# Designing a nanobody against a molybdopterin synthase sulfur carrier subunit

The target, a bacterial molybdopterin synthase sulfur carrier subunit: MIKVLLFAHLKEQAGRSEMDINCEKMTVAELRQALAEKGILQQDAVMVAVNEEFARDEEMVHSGDTVALIPPVSGG

The starting nanobody, numbered sequentially along its chain: QVQLQESGGGLVQPGGSLRLSCAASGSISSAFLVGWYRQPPGKQREWVATIFRSGNLHYADSVKGRFAISRDNAKNTVYLQMNDLKPEDTAVYYCNALFRDDESWGQGTQVTVSS

The two are predicted to dock like this:
């Protein structure tokens, strides 16, 4: 299971503070797609951290990892 | 809710240094991360640096090697040491703390790099 932590407005959108993805592995890009299909990341450019390290879209996420979705930076 | 207050901004010449402080009204050690952001004149706010609860550090490419983020949990304060400052570093700098339950932003401190 890949654990996904949701913060701020993402938490409100999903109605929960965390969720699980039942997958052995996927890329960060695939993870974004899966979350978008669930209505979580449709319009937001969030930073993705895997085990408290920011990760690029081509990096792998494995079962047992914790992924944090860091809210997008707002324009001032 | 934890309140944040930035300080340490000012006018400095190119090549100079400043240290920003972000003082929290409560425990900063429970934050998932603390980040520094900046808003240059007429531009959108942009990410600068992050310290995770674990102590892991990350920097925007534009500041790597020049800026250093650090945390003093006993003082509930996060710092941004800014070295070799350039005119493009001119901005209002904001700190942000992201908690499991909440999010806090400071009011900002002005940094101006000009000869």
């Amino acid at each position: 299971m890949i654990k996904v932590l949701l913060f701020a407005h993402l938490k409100e959108q999903a109605g929960r503070s965390e969720m699980d993805i039942n997958c052995e592995k996927m890329t960060v890009a695939e993870l974004r797609q899966a979350l978008a299909e669930k209505g979580i990341l449709q319009q937001d450019a969030v930073m993705v951290a895997v085990n408290e390290e920011f990760a690029r879209d081509e990096e792998m996420v494995h079962s047992g990892d914790t992924v944090a979705l860091i809210p997008p930076v707002s324009g001032g | 809710q934890v309140q944040l207050q930035e300080s340490g901004g000012g006018l400095v010449q190119p090549g100079g240094s400043l240290r920003l402080s972000c003082a929290a009204s409560g425990s900063i050690s429970s934050a998932f991360l603390v980040g520094w952001y900046r808003q240059p004149p007429g531009k959108q706010r942009e990410w600068v640096a992050t310290i995770f609860r674990s102590g892991n550090l990350h920097y925007a490419d534009s500041v790597k090697g020049r800026f250093a983020i650090s945390r003093d949990n006993a003082k509930n304060t996060v710092y941004l040491q800014m070295n070799d400052l350039k005119p493009e570093d001119t901005a209002v700098y904001y700190c942000n703390a992201l908690f499991r339950d909440d999010e806090s932003w400071g009011q900002g401190t002005q940094v101006t790099v000009s000869s």

Every structure and binding outcome here comes from computation, with no experimental measurement behind it.

## Variant 1

In the binder's CDR2, Arg53 grazes the target's Glu52, and Asn56 hydrogen-bonds to that residue's backbone. What happens with Arg53Lys and Asn56Gly together?

Result: Predicted affinity falls, and the starting design remains the parent sequence. Lys53 sits as loosely as the arginine did, while Gly56 makes no lasting contact. The missing hydrogen bond is a plausible cause, though the two substitutions cannot be separated.

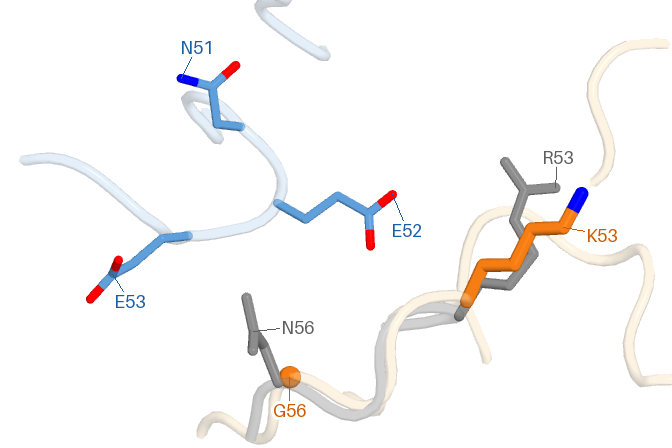
Asn56Gly and Arg53Lys near the target's Asn51, Glu52 and Glu53, with old side chains gray, new ones orange and target residues blue. Throughout, dashed lines are the polar contacts of just the one model drawn; some don't hold up in repeat predictions, and the text doesn't count them.

## Variant 2

Ser54 in CDR2 hydrogen-bonds to the target's Glu52 through both backbone and side chain, while Glu103 in CDR3 only brushes the target's Ala8. How does Ser54Asn with Glu103Trp fare?

Result: The pair is predicted to be beneficial and becomes the parent sequence. Asn54 keeps the backbone bond and rests against Glu52. Trp103 lies on the target's Ile70, Pro71 and Val73 and hydrogen-bonds to the backbone of Pro71 and Pro72. Binder Arg53 gains a salt bridge to Glu52, while framework residues Arg45 and Trp47 lose contacts. The indole, a broad nonpolar surface with a hydrogen-bond donor, looks well suited to this patch, but either substitution could contribute.

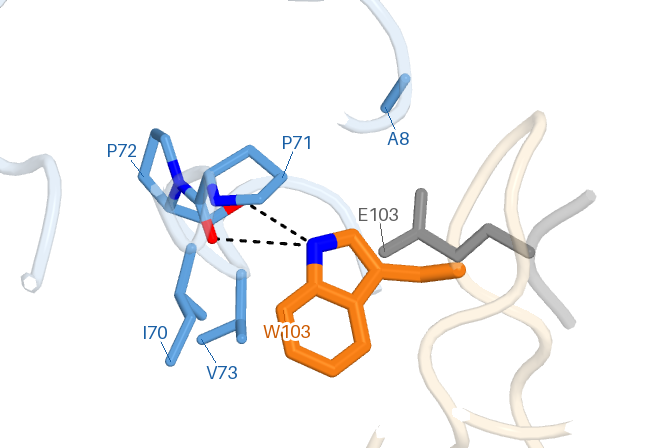
Glu103Trp with the target's Ala8, Ile70, Pro71, Pro72 and Val73.

## Variant 3

Phe32 in CDR1 contacts the target's Phe7, Glu52, Ala68 and Ile70, and Phe52 in CDR2 covers its Ala49, Glu52, Phe54 and Ile70. What if one grows and the other shrinks, through Phe32Trp and Phe52Thr?

Result: This is a much poorer predicted binder, and it is dropped. The complex cannot be modelled reliably, so no new contacts can be read. Crowding at 32, lost packing at 52, or both might be responsible.

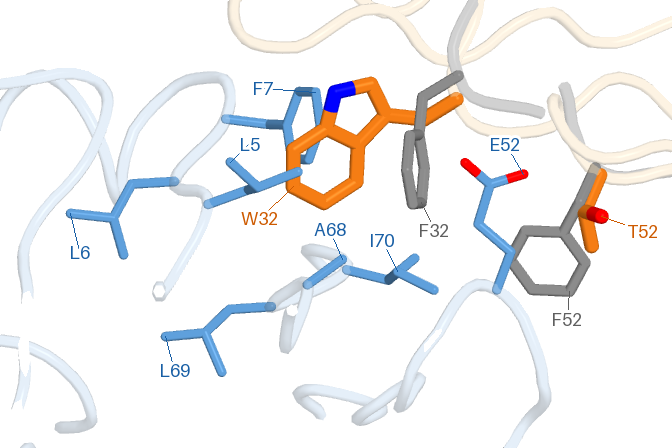
Phe32Trp and Phe52Thr laid onto the parent's pose, near the target's Leu5, Phe7, Glu52, Ala68 and Ile70.

## Variant 4

Binder Trp103 contacts the target's stretch from Ile70 to Val73. What does the reversion Trp103Glu do, with Asn54 left in place?

Result: The reversion is expected to hurt, so Trp103 stays. Glu103 finds a hydrogen bond to the target's Ser74 but gives up the indole's packing and backbone bonds. Some framework contacts return, evidently without compensating. This single substitution supports crediting the tryptophan in variant 2.

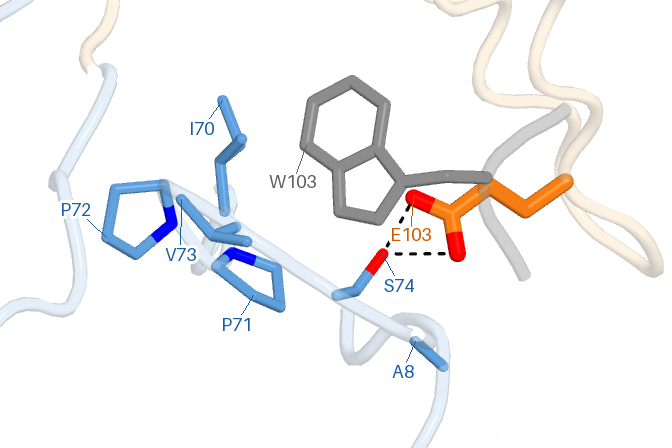
Trp103Glu beside the target's Ala8 and Ile70 through Ser74.

## Variant 5

Binder Arg53 now meets the target's Glu52 with a salt bridge and a backbone hydrogen bond. How does the uncharged Arg53Gln compare?

Result: Predicted affinity rises, and Gln53 joins the parent sequence. The backbone bond survives and the salt bridge goes. The contacts do not explain the gain, though exposed salt bridges are often worth little because water competes for both charges.

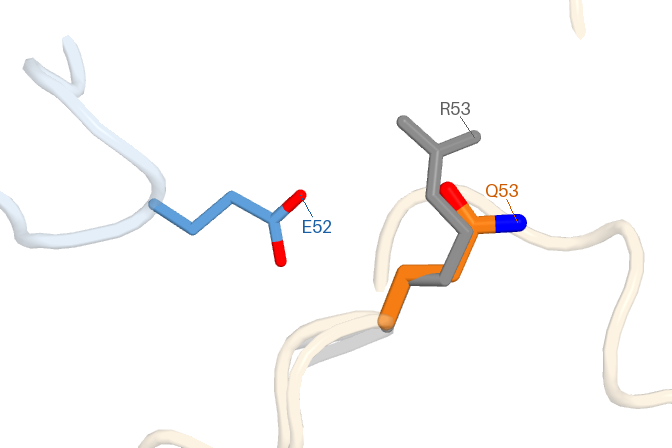
Arg53Gln next to the target's Glu52.

## Variant 6

The ring of binder Phe32 reaches the target's Phe7, Glu52, Ala68 and Ile70. What follows from Phe32Val, which is smaller but still hydrophobic?

Result: The substitution is predicted to be strongly deleterious, and Phe32 is kept. Val32 reaches only Phe7. It probably leaves a gap over the target's strands that the unchanged neighbouring side chains cannot fill.

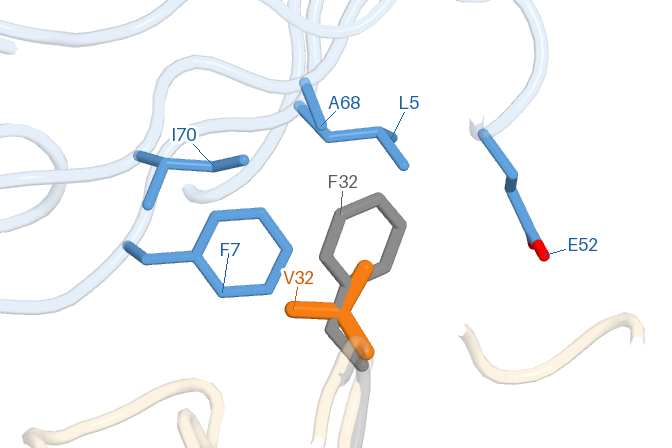
Phe32Val with the target's Leu5, Phe7, Glu52, Ala68 and Ile70.

## Variant 7

Asp101 in CDR3 forms a salt bridge with Lys11 on a target helix. What is the effect of Asp101Gln?

Result: It is predicted to be neutral, and the parent sequence keeps Asp101. Gln101 only skims the target's Ala8 and Lys11, so this salt bridge appears to add little.

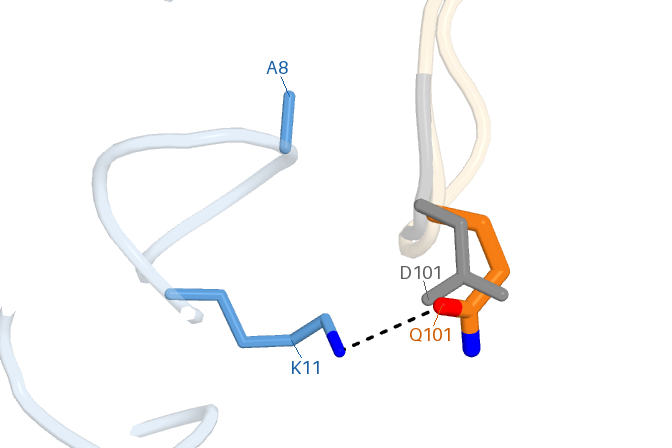
Asp101Gln near the target's Ala8 and Lys11.

## Variant 8

Binder Phe52 covers the target's Ala49, Glu52, Phe54 and Ile70. Arg100 in CDR3 lies against the target's Phe7 and Ser17 and hydrogen-bonds to the backbone of Leu6, Ala8 and Ser17. How do the conservative substitutions Phe52Tyr and Arg100Lys fare together?

Result: Predicted affinity falls sharply, and neither is kept. Tyr52 has the same partners as before. Lys100 keeps the Ala8 bond and touches Lys11 and Ser17, but loses Phe7 and the other hydrogen bonds. Binder Gln53 also loses its bond to Glu52. Possible costs include a partly buried hydroxyl at 52 and a lysine that leaves Phe7 to sit beside a like charge.

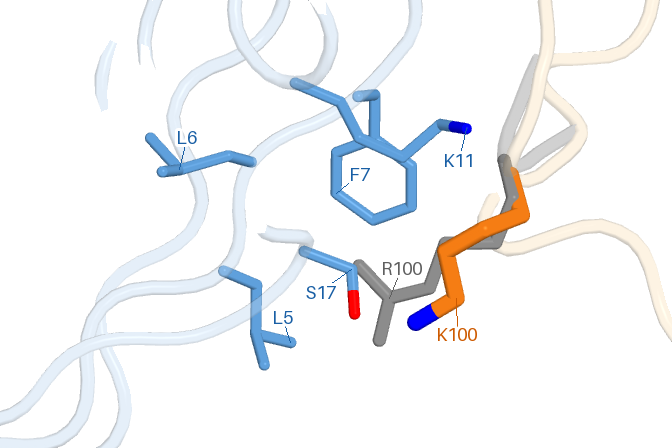
Arg100Lys with the target's Leu5, Leu6, Phe7, Lys11 and Ser17.

## Variant 9

Binder Phe32 sits against the target's Phe7, Glu52, Ala68 and Ile70. What does adding a hydroxyl through Phe32Tyr do?

Result: Predicted affinity is about the same, so Phe32 stays. Tyr32 keeps the ring's contacts and also reaches the target's Leu5. The site seems to have room for the hydroxyl without rewarding it.

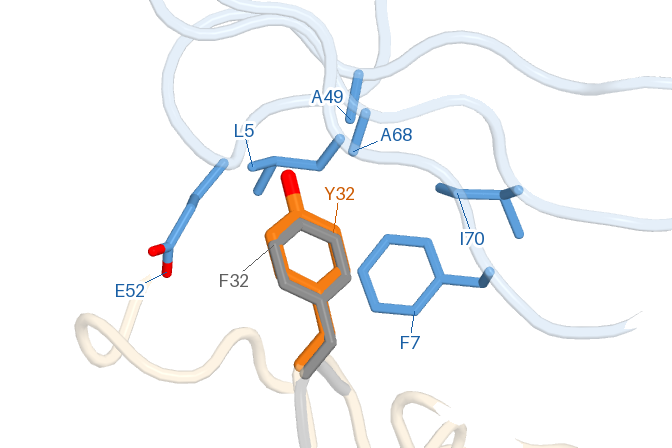
Phe32Tyr among the target's Leu5, Phe7, Ala49, Glu52, Ala68 and Ile70.

## Variant 10

Binder Phe52 spans the target's Ala49, Glu52, Phe54 and Ile70. How does the polar Phe52Gln fare on its own?

Result: It is expected to hurt badly and is discarded. No dependable binding arrangement emerges. A flexible amide is probably a poor replacement for a flat ring on this largely nonpolar surface, which suggests that position 52 anchors the interface.

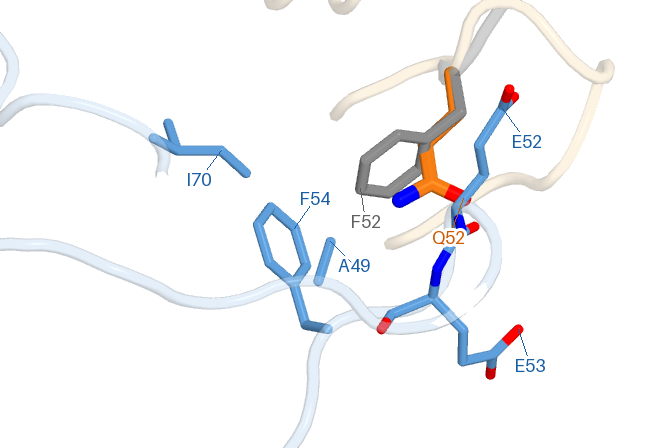
Phe52Gln laid onto the parent's pose, with the target's Ala49, Glu52, Glu53, Phe54 and Ile70.

## Variant 11

Leu33 in CDR1 touches the target's Ile70. What happens with its isomer, in Leu33Ile?

Result: The variant is a poorer predicted binder, and Leu33 remains. Ile33 still touches Ile70, but binder Leu98 no longer does. Branching closer to the backbone may disturb how the two side chains fit around that target residue.

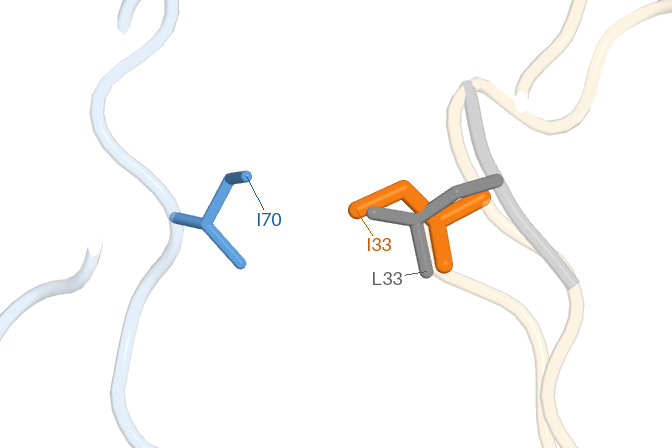
Leu33Ile against the target's Ile70.

## Variant 12

In CDR3, Leu98 contacts the target's Phe7, Ile70 and Pro71, while Asp102 grazes its Ala8. What comes of Leu98Ile with Asp102Ser?

Result: The pair is predicted to be strongly deleterious and is not carried forward. Ile98 keeps Phe7 and Pro71 but loses Ile70, and Ser102 has no stable partner. Binder Trp103 also leaves Ile70, and the backbone bonds from Gln53 and Arg100 disappear. CDR3 may have shifted, though either substitution could be the cause.

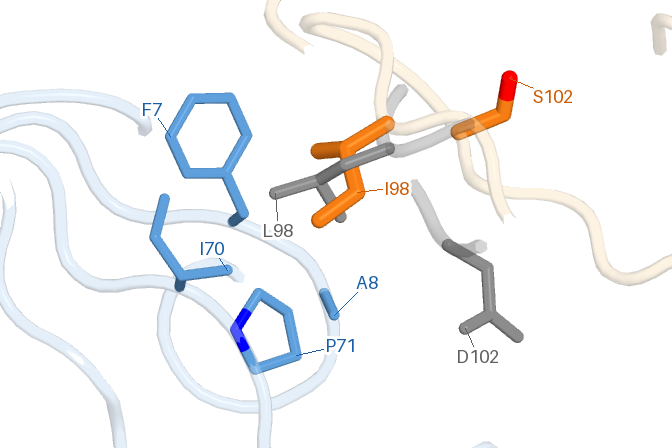
Leu98Ile and Asp102Ser with the target's Phe7, Ala8, Ile70 and Pro71.

## Variant 13

Phe99 in CDR3 has only a glancing contact with the target's Phe7. What does Phe99Tyr do?

Result: The substitution is predicted to be neutral, leaving the parent sequence unchanged. Tyr99 is just as peripheral, so its hydroxyl probably has little to act on. Binder Arg100 gains a hydrogen bond to the target's Ser17, with no evident benefit.

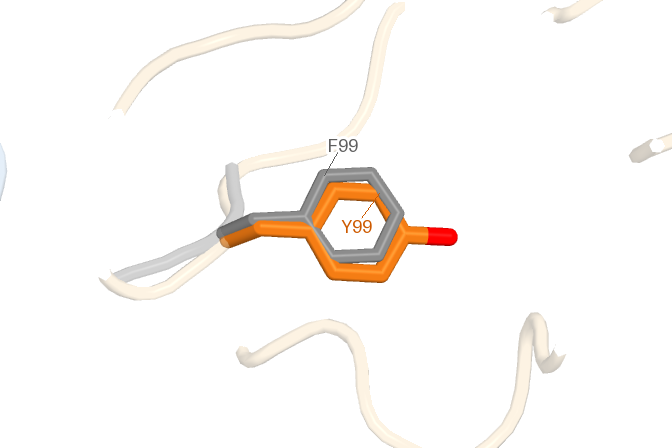
Phe99Tyr, with no target residue near enough to be drawn.

## Variant 14

Binder Asn54 rests on the target's Glu52 and bonds to it through the backbone, while Trp103 covers the target's Ile70, Pro71 and Val73. How do Asn54Arg and Trp103Ile fare?

Result: Predicted affinity drops steeply, and both are rejected. Arg54 keeps the Glu52 contacts and adds a bond to the backbone of the target's Asn51. Ile103 makes no persistent contact, and binder Gln53 and Arg100 lose hydrogen bonds. Given variant 4, losing the indole is the likelier cause: isoleucine has neither its reach nor its donor.

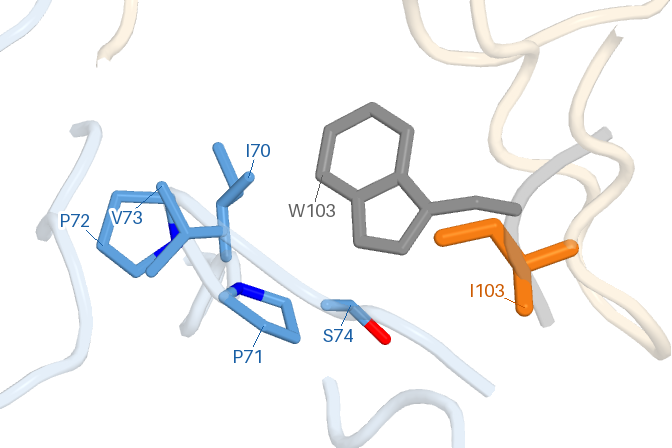
Trp103Ile beside the target's Ile70 through Ser74.

## Variant 15

Binder Asp102 makes only faint contact with the target's Ala8. What happens with the much larger Asp102Trp?

Result: This is expected to hurt greatly, so Asp102 stays. Trp102 touches Ala8 just as faintly, and the contacts leave the loss unexplained. Since variant 12 also replaced this aspartate, it may help to shape the loop.

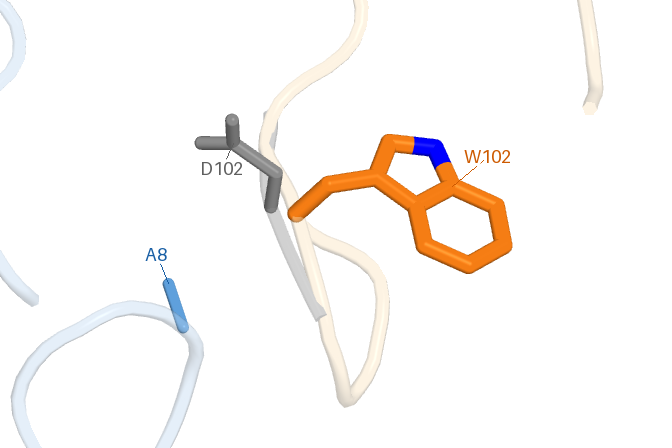
Asp102Trp near the target's Ala8.

## Variant 16

Binder Asn54 contacts the target's Glu52. Arg100 lies on the target's Phe7 and Ser17 and bonds to the backbone of Leu6, Ala8 and Ser17. What if both become leucine, through Asn54Leu and Arg100Leu?

Result: The variant is a better predicted binder and becomes the parent sequence. Leu54 preserves the Glu52 contacts. Leu100 keeps the Ala8 backbone bond and lies against Phe7 and Lys11. Binder Asn56 gains contacts with Glu52, while Phe32 and Gln53 lose theirs.

The arginine's bonds to Leu6 and Ser17 are evidently dispensable here. Unlike the lysine in variant 8, leucine stays on Phe7 and brings no positive charge near Lys11. That may help, although the credit cannot be divided between the two leucines.

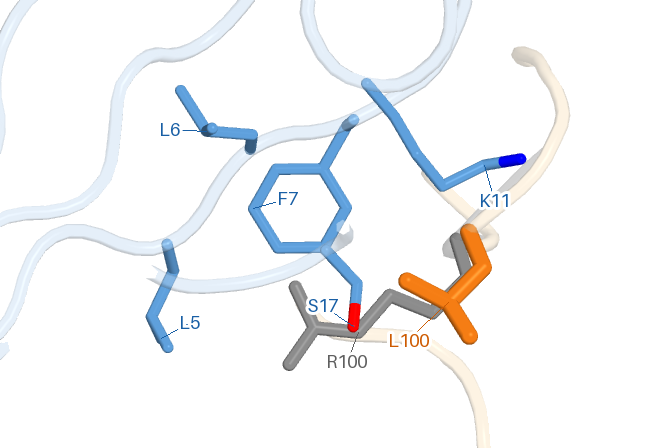
Arg100Leu with the target's Leu5, Leu6, Phe7, Lys11 and Ser17.

## Variant 17

Binder Phe32 now contacts the target's Leu5, Phe7, Ala68 and Ile70, and Phe52 covers its Ala49, Glu52, Phe54 and Ile70. What is the effect of Phe32Ala with Phe52Trp?

Result: The combination is predicted to be neutral, and both phenylalanines stay. Ala32 touches only Phe7. Trp52 keeps the old ring's partners and adds a hydrogen bond to the backbone of Glu52, while several other contacts rearrange. Since shrinking position 32 was costly in variant 6, the larger ring at 52 may be compensating.

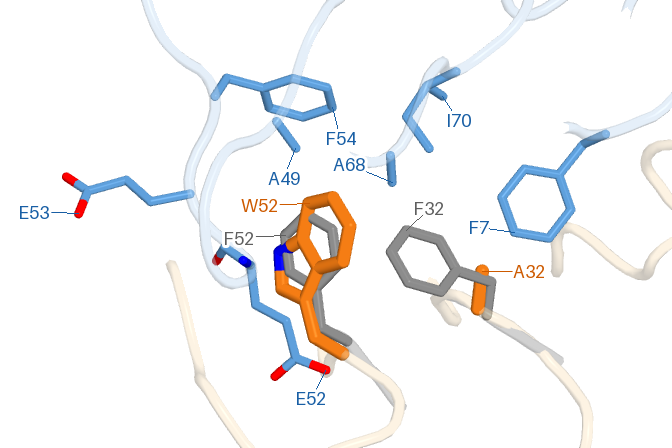
Phe52Trp and Phe32Ala with the target's Phe7, Ala49, Glu52, Phe54, Ala68 and Ile70.

## Variant 18

Binder Phe32 lies across the target's Leu5, Phe7, Ala68 and Ile70, whereas Phe99 merely brushes Phe7. How does Phe32Val with Phe99Gly fare?

Result: It is a far poorer predicted binder and is set aside. Val32 again reaches only Phe7, and Gly99 remains marginal. Variant 6 suggests that the valine could account for the loss, though glycine may also loosen CDR3.

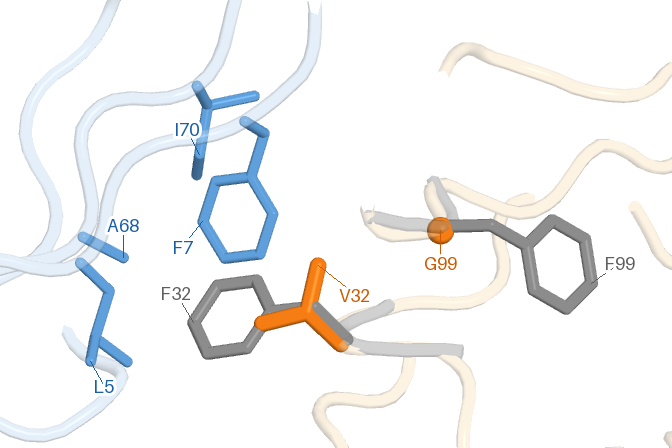
Phe32Val and Phe99Gly with the target's Leu5, Phe7, Ala68 and Ile70.

## The final design

The best design overall is variant 16: QVQLQESGGGLVQPGGSLRLSCAASGSISSAFLVGWYRQPPGKQREWVATIFQLGNLHYADSVKGRFAISRDNAKNTVYLQMNDLKPEDTAVYYCNALFLDDWSWGQGTQVTVSS

It differs from the start by Arg53Gln, Ser54Leu, Arg100Leu and Glu103Trp. It is a far better predicted binder, and its interface is modelled with confidence.

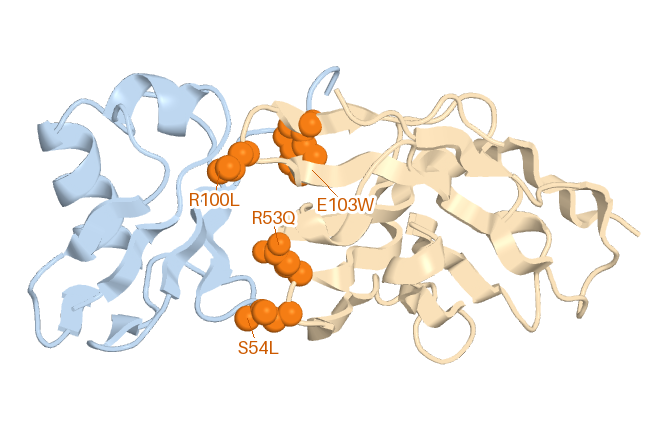
The final complex, with the target pale blue, the binder pale orange and the side chains that differ from the start as orange spheres.

## What this target wants

The predictions favor close nonpolar packing around the target's Phe7 and Ile70. On the binder, that means Phe or Tyr at 32 and Phe at 52, with Ala32 tolerated in combination with Trp52. Leucine is preferred to isoleucine at 33, and possibly at 98. Tryptophan at 103 covers the target's Ile70, Pro71 and Val73 and bonds to the adjoining backbone.

Around this core, the predictions favor keeping the hydrogen bonds from CDR2 to the target's Glu52 and Glu53, and from the backbone of binder residue 100 to the target's Ala8. Uncharged side chains do well here: Gln53, and Leu54 together with Leu100. The salt bridges tested appear to offer little.

The predictions argue against valine at 32, a polar side chain in place of the ring at 52, and loss of Trp103. They also advise caution in replacing Asp102, even though it hardly contacts the target.